The target is ClpX, the ATP-binding subunit of the ATP-dependent Clp protease, from a Bacillota bacterium.

Target sequence: MLKFGLIPEFVGRVPVVVTLQNLNEDALVQILQEPKNALIKQYKYLFELDDVELEFTDSSIRAIAKLAVDRETGARGLRAIIEGFINDIMFEIPSDKTIEKCVITEDTILKNSGPQIVYNEKKLPIKERRKTEDKDSA

Starting antibody Fv, numbered sequentially along each chain: VH: QVQLKQSGPGLVQPSQSLSITCTVSGFSLTSYGVHWVRQSPGKGLEWLGVILKRGIDLYNTPFTSRLSINKDNSKSQVFFKMNSLQSNDTAIYYCARQEPGRELALDYWGQGTLVTVSA VL: DILLTQSPVILSVSPGERVSFSCRASQSYSNYAHWYQQRTNGSPRLLIKYTSTLADGIPSRFSGSGSGTDFTLSINSVESEDIADYYCQQHSGVKITFGAGTKLELK

Predicted complex (target, then binder):
Amino acid sequence: MLKFGLIPEFVGRVPVVVTLQNLNEDALVQILQEPKNALIKQYKYLFELDDVELEFTDSSIRAIAKLAVDRETGARGLRAIIEGFINDIMFEIPSDKTIEKCVITEDTILKNSGPQIVYNEKKLPIKERRKTEDKDSA
Amino acid sequence: QVQLKQSGPGLVQPSQSLSITCTVSGFSLTSYGVHWVRQSPGKGLEWLGVILKRGIDLYNTPFTSRLSINKDNSKSQVFFKMNSLQSNDTAIYYCARQEPGRELALDYWGQGTLVTVSA
Amino acid sequence: DILLTQSPVILSVSPGERVSFSCRASQSYSNYAHWYQQRTNGSPRLLIKYTSTLADGIPSRFSGSGSGTDFTLSINSVESEDIADYYCQQHSGVKITFGAGTKLELK
């Protein structure tokens, strides 16, 4: 165990033998979510500024971690990976005030398929809704 | 009218914990985030952290190991707890409401809580 | 991280004078700065938001301007109630930073 580059503390905390790739991926999943200022929380905060709930599926979190392992960038590469798909979404969100929720899936990351969007028409300003009702009534 | 009322001043012994309650009125904690800022002669105004309307809590890096922010939406209360206080934590502590939008203006502030950590 | 430099540290003026407060960011972080007034024994009060928009209840003698790294707060005719400390604010991502402040006092 110790002869394969594992830190003694880490081996002592993992009672089951794991592959080096799985261990790195699991650790990166934890780094994405578990710290008090986790990256996932920071992005959720940025979307809340636009009154949009941001959600990541469990498989999307693991996909981000797997990409960081595959690129050999470790924890420092996680922000760059997220920026690779999130920046375009963040530009589009303010243009549609009916967006309530944005869900990042595995396909959003691996297939560049865009996020799942949940809409709520009641987020429109009252004057816009009143204007629409007047037109329909006429 | 918007108000943020903080629990009163405190004298804290070194290494002990600080707890402050910020009770809000005139708005809902489900619609607004609340930030915590302290003010000391040595560091001026220093942002400590935030709890958002959906309950996400974020912290300034030096405080992540010892600061917790929680809330109870139904009681309109935000709870600030900081552990392991030292003399350089002597400051006036404020809660402040986040104005909606991307630019993080703090539009209403509590009256402040003077916290003195004995030498 | 953000460094906000406010100058001067102290402004000494007579009532009725025009004054300006400077806030300079170490680099371009956001397009906007906010300004706060704090009177003796008082809490900070939002004065100017988004660089140039007056907050609710703020007198029109206050104004703000700037862009990029340089931001200015102005009072076109100082009154005795304006004696206070003035702070600028910006943010980088989730982190809020304040300037060290400028004290306005009477000559």

All structures and effects described here are computed predictions, and real binding may differ.

What happens when the first round makes VH P100K and VH L104K, both in CDR-H3? Predicted affinity decreases. Position 100 has no steady target contact as either residue, and VH K104 lies against target Y45 and L49, as the leucine does. VH Q98 gains a hydrogen bond to target Y45, while VH R54 stops packing against target E48. A charge may be unwelcome on that hydrophobic patch, though the round does not separate the two substitutions.

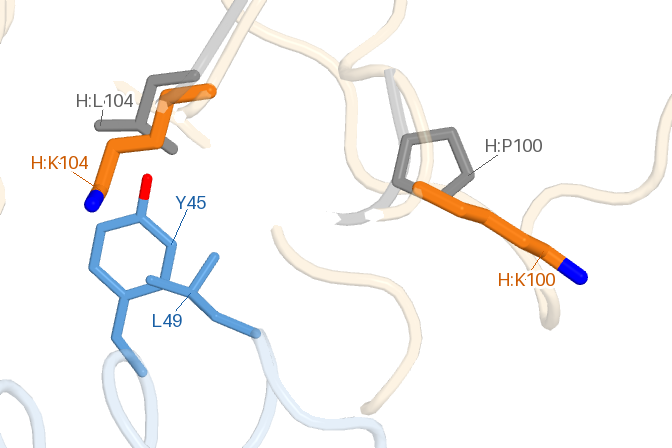
VH L104K and P100K with target Y45 and L49, with old side chains in gray, new ones in orange and target residues in blue. Throughout, dashed lines are the polar contacts of just the one model drawn; the text goes by what most predictions agree on, which may be fewer bonds.

How does VH Y59Q fare together with VH L104F? The pair is predicted to impair binding severely. In the parent sequence, VH Y59 in CDR-H2 rests against target K36 and makes a backbone hydrogen bond to target N37. The variant cannot be placed reliably on the target, so its contacts are unknown and either substitution could be responsible.

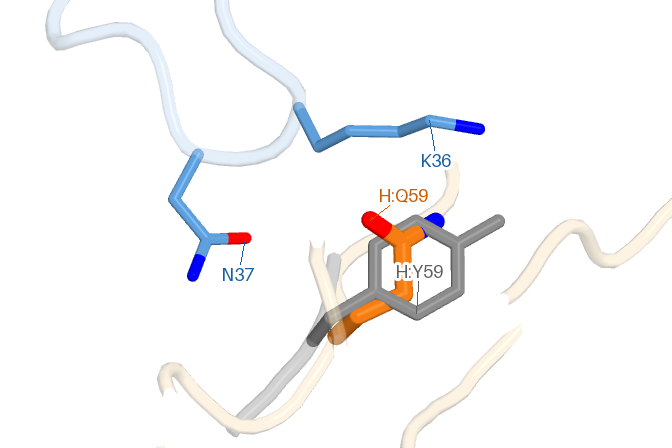
VH Y59Q with target K36 and N37.

What does VH R54T do in CDR-H2? It is predicted to bind worse. The arginine forms salt bridges with target E48 and D51 and packs against E48 and E53. Threonine reaches only E48, with packing and a hydrogen bond. This acidic patch probably prefers a long, positively charged side chain.

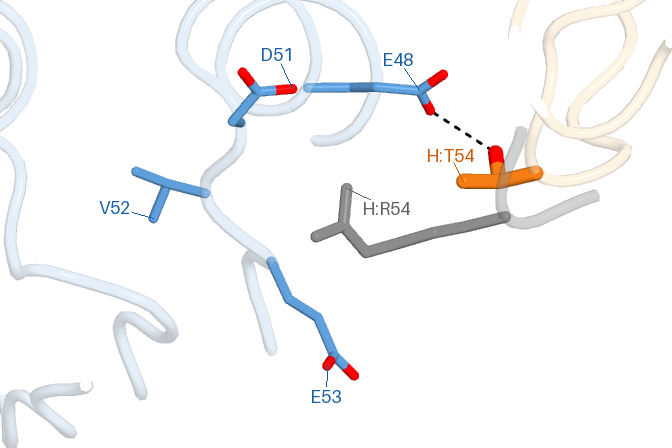
VH R54T with target E48, D51, V52 and E53.

What comes of VH R102K with VL V94I? Predicted affinity holds steady, and the parent sequence stays. Both substitutions preserve the local chemistry: lysine in CDR-H3 keeps the salt bridge to target D50 and the packing on L49, while isoleucine in CDR-L3 meets target Y45 as valine does.

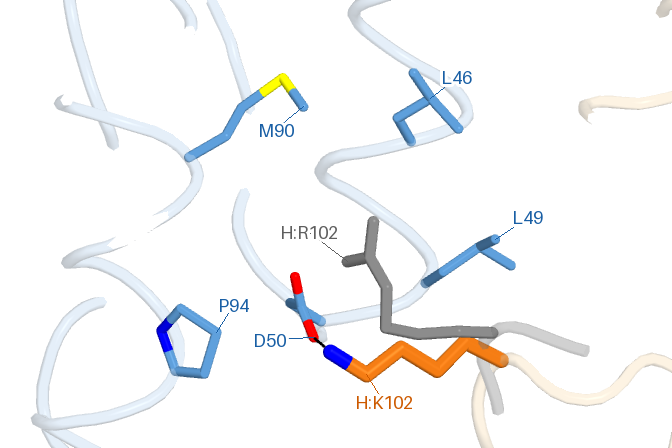
VH R102K with target L46, L49, D50, M90 and P94.

And if VH G101M is paired with VH R102Y? Predicted affinity decreases. The pose shifts, and VH M101 settles against target I126 and K127, where the glycine only grazes L49. VH Y102 merely brushes target K127, giving up the arginine's contacts with L49 and D50. New contacts from VH T64 to target K36 and N37 apparently do not compensate. Bulk at 101, lost charge at 102, or both may be the cause.

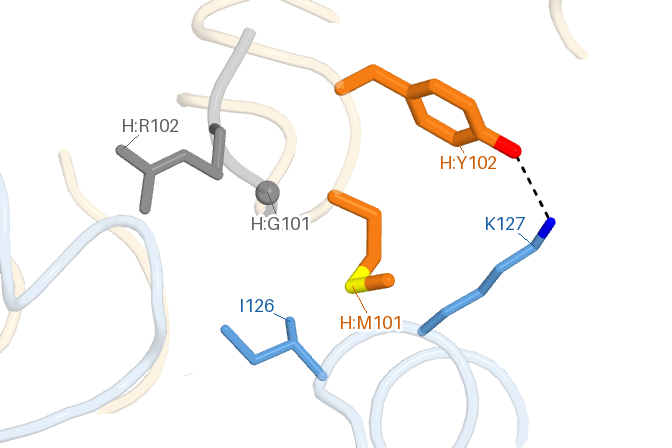
VH R102Y and G101M with target I126 and K127, the old binder laid onto the new pose.

Does VH E99L make a difference? Predicted binding is essentially unchanged, and the substitution is not kept. Neither side chain holds a steady target contact from this CDR-H3 position. Elsewhere, VH I56 gains packing on target Y45 and VH R54 loses it on target E53.

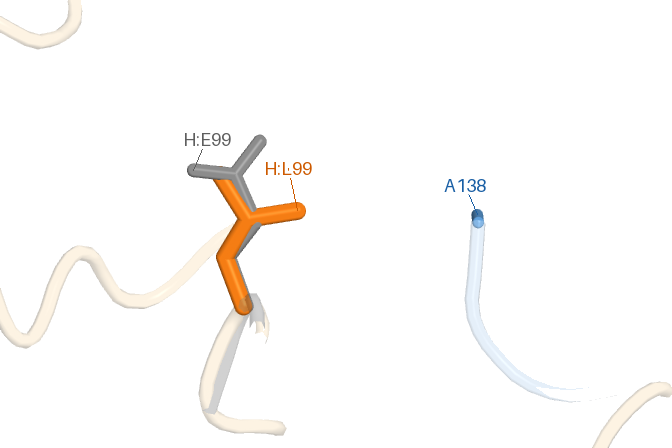
VH E99L with target A138, the old binder laid onto the new pose.

What about VH G101W alone? It is predicted to impair binding. Tryptophan finds no lasting contact to replace the glycine's light touch on target L49, and VH R54 loses its packing on target E53. Since methionine here also appears in a variant predicted to bind worse, CDR-H3 may need glycine's small size or flexibility.

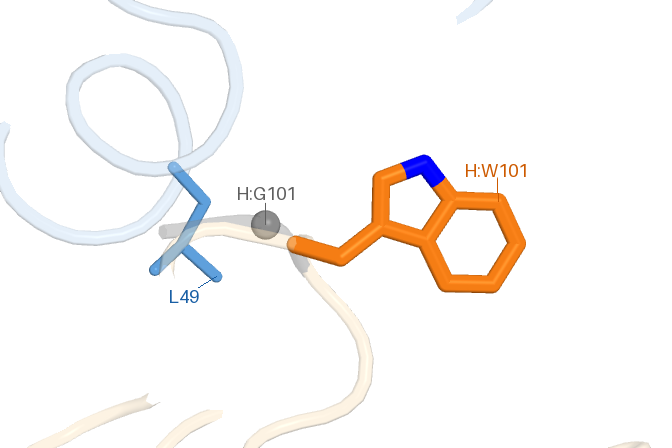
VH G101W with target L49.

How does the design respond to VH L52G with VH P100K? Predicted affinity increases, and this becomes the parent sequence. Leucine in CDR-H2 packs against target Y45 and E48, which glycine hardly reaches, and VH K100 has no steady contact. The gains lie elsewhere: VH I56 packs on target Y45, VH Q98 hydrogen-bonds to it, and VH R102 reaches target P94, although VH R54 loses its salt bridge to target D51. Removing the leucine may let neighbors close around Y45. However, the VH Q98 bond also appears with VH P100K in the first round, so neither substitution can take sole credit.

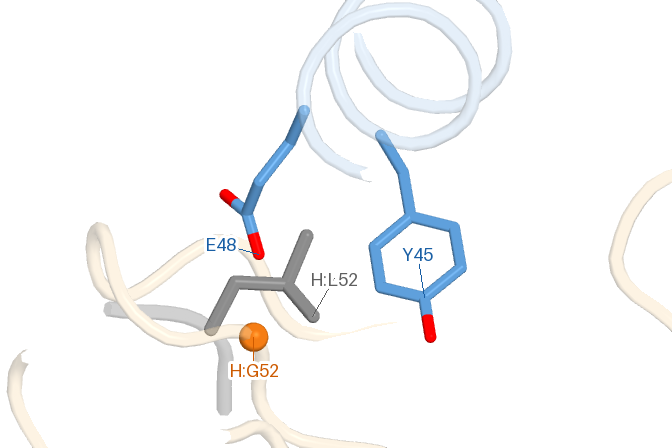
VH L52G with target Y45 and E48.

What follows from VH G52P and VH D57N? The variant is predicted to bind far worse. The aspartate forms a salt bridge and a backbone hydrogen bond with target K41, whereas asparagine only skims target K36. Proline packs on target Y45, but VH I56 loses that residue and VH R102 loses target P94. The missing charge pair, a stiffer CDR-H2, or both could explain the drop.

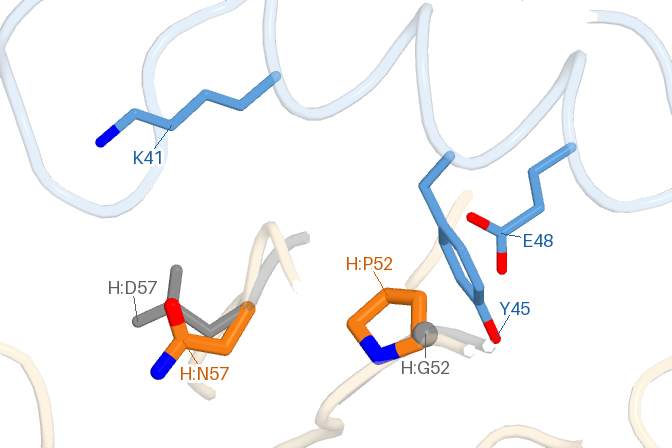
VH D57N and G52P with target K41, Y45 and E48.

What is the effect of VH R54K? Predicted affinity barely moves, so arginine stays. In this parent sequence, the arginine has a salt bridge to target E53, plus packing and a backbone hydrogen bond with E48. Lysine keeps only the packing. Taken with the threonine result, this suggests that positive charge near the acidic patch matters more than any particular salt bridge.

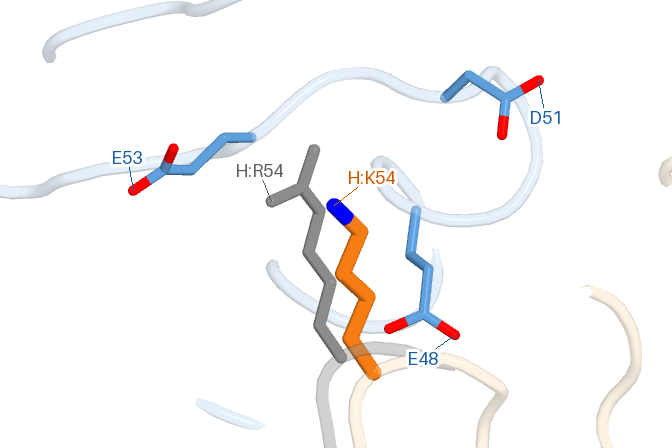
VH R54K with target E48, D51 and E53.

Where do VH K53Y and VL G93I leave the design? It is predicted to bind about as well, and neither is retained. Tyrosine in CDR-H2 trades the lysine's salt bridge to target D51 for a hydrogen bond, still engages E48, and adds L49. Isoleucine in CDR-L3 packs against target Q42, Y43, L46 and R79, where glycine just grazes L46. VH R54 regains its salt bridge to target D51, VH R102 moves from target P94 to M90, and VH L104 loses target L49. These gains and losses may cancel.

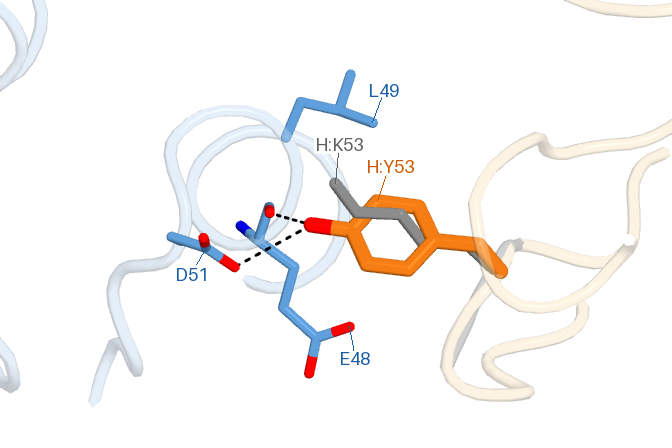
VH K53Y with target E48, L49 and D51, the old binder laid onto the new pose.

Does VL A55S matter? Predicted affinity stays level, and alanine remains. Neither residue makes steady contact with the target from this CDR-L2 position.

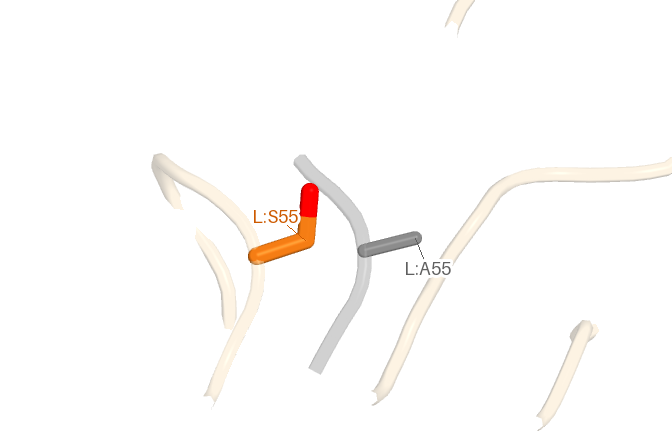
VL A55S, with no target residue close enough to be drawn.

What does a round with only VH Y59T show? The substitution is predicted to impair binding. Threonine keeps both the packing on target K36 and the backbone hydrogen bond to N37, so the contacts do not explain the loss. The aromatic ring may cover the lysine's long side chain better, or support CDR-H2.

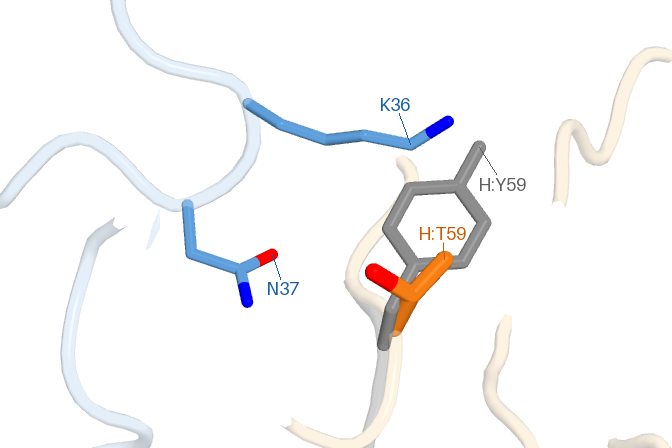
VH Y59T with target K36 and N37, the old binder laid onto the new pose.

How do VH K53R and VH R102K compare with the parent sequence? Predicted binding is much the same, and they are not carried forward. VH R53 reproduces the lysine's contacts with target E48 and D51. VH K102 keeps target L49 and the D50 salt bridge but loses P94. Either basic residue seems to serve at these positions.

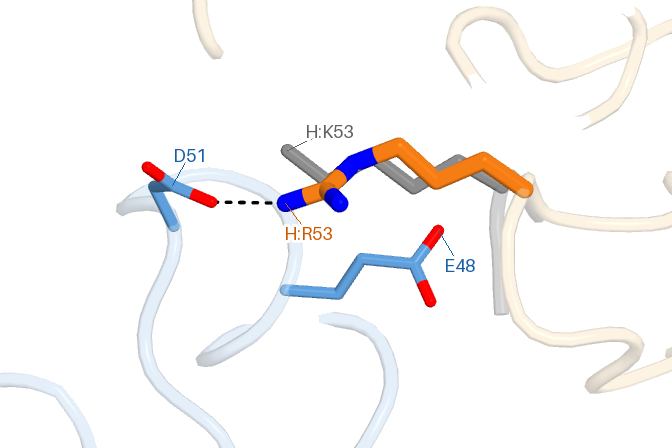
VH K53R with target E48 and D51.

What happens with VH H35L in CDR-H1? Predicted affinity shows no clear change, so histidine stays. Its hydrogen bond to target Y45 disappears with leucine, while VH T64 picks up contacts with target K36 and N37. The bond may be dispensable, or its loss offset.

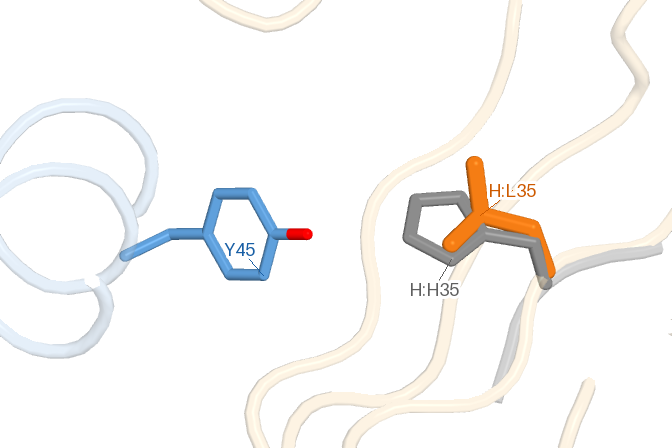
VH H35L with target Y45.

What does VL V94Y bring? It is predicted to improve binding and joins the parent sequence. Valine packs against target Y45 and L46, while tyrosine packs against Y45 and Q42. Framework residue VH S68 also gains a hydrogen bond to target K36. The broad ring, with its polar tip, plausibly suits this partly aromatic, partly polar helix face better than valine or the isoleucine tried earlier.

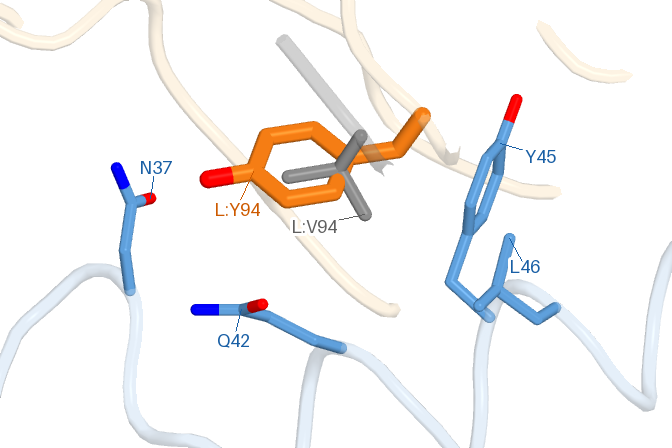
VL V94Y with target N37, Q42, Y45 and L46.

What results from VH T30V with VH Y59R? Predicted affinity decreases, and the parent sequence stands. Position 30 in CDR-H1 has no steady target contact either way. Arginine keeps the tyrosine's contacts but places a positive charge beside target K36, and VH L67 and S68 lose their hydrogen bonds to that lysine. Repulsion may contribute, but uncharged threonine is also predicted to bind worse, so losing the ring may matter too.

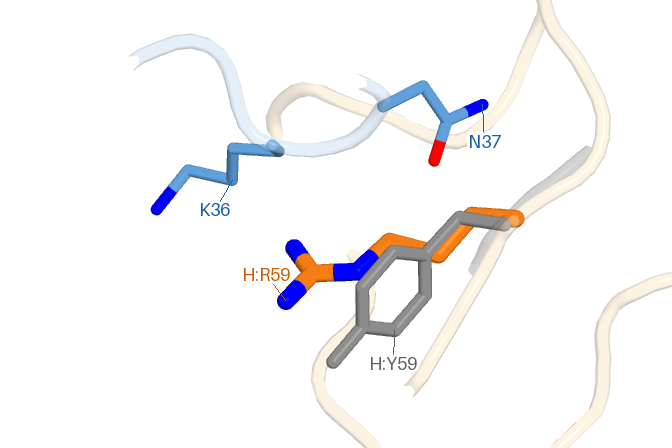
VH Y59R with target K36 and N37.

Which design is best overall? It carries VH L52G, VH P100K and VL V94Y, has a confidently modelled interface, and is predicted to bind far better than the starting antibody.

Final sequence: VH: QVQLKQSGPGLVQPSQSLSITCTVSGFSLTSYGVHWVRQSPGKGLEWLGVIGKRGIDLYNTPFTSRLSINKDNSKSQVFFKMNSLQSNDTAIYYCARQEKGRELALDYWGQGTLVTVSA VL: DILLTQSPVILSVSPGERVSFSCRASQSYSNYAHWYQQRTNGSPRLLIKYTSTLADGIPSRFSGSGSGTDFTLSINSVESEDIADYYCQQHSGYKITFGAGTKLELK

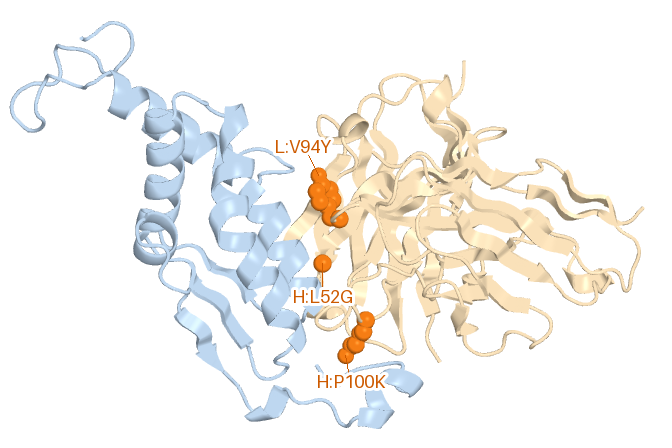
The final complex, with the target in pale blue, the binder in pale orange, and side chains that differ from the start as orange spheres.

What does this target want from a binder? The predictions favor enclosing target Y45 with hydrophobic side chains at VH V50, I56 and L58, a hydrogen bond from VH Q98, and an aromatic ring at VL 94. Glycine at VH 52, favored together with lysine at VH 100, may leave room for that arrangement. Target L49 is covered by VH L104 and R102.

Around this center, the predictions favor a basic residue at VH 54 facing the acidic patch of target E48, D51 and E53, and accept lysine or arginine at VH 53 and 102. They support keeping VH D57 opposite target K41 and VH Y59 against target K36. Bulk at VH 101 and threonine at VH 54 or 59 are best avoided. Proline at VH 52, asparagine at VH 57, glutamine or arginine at VH 59, tyrosine at VH 102, and lysine or phenylalanine at VH 104 are also suspect, though each is tested only alongside another substitution.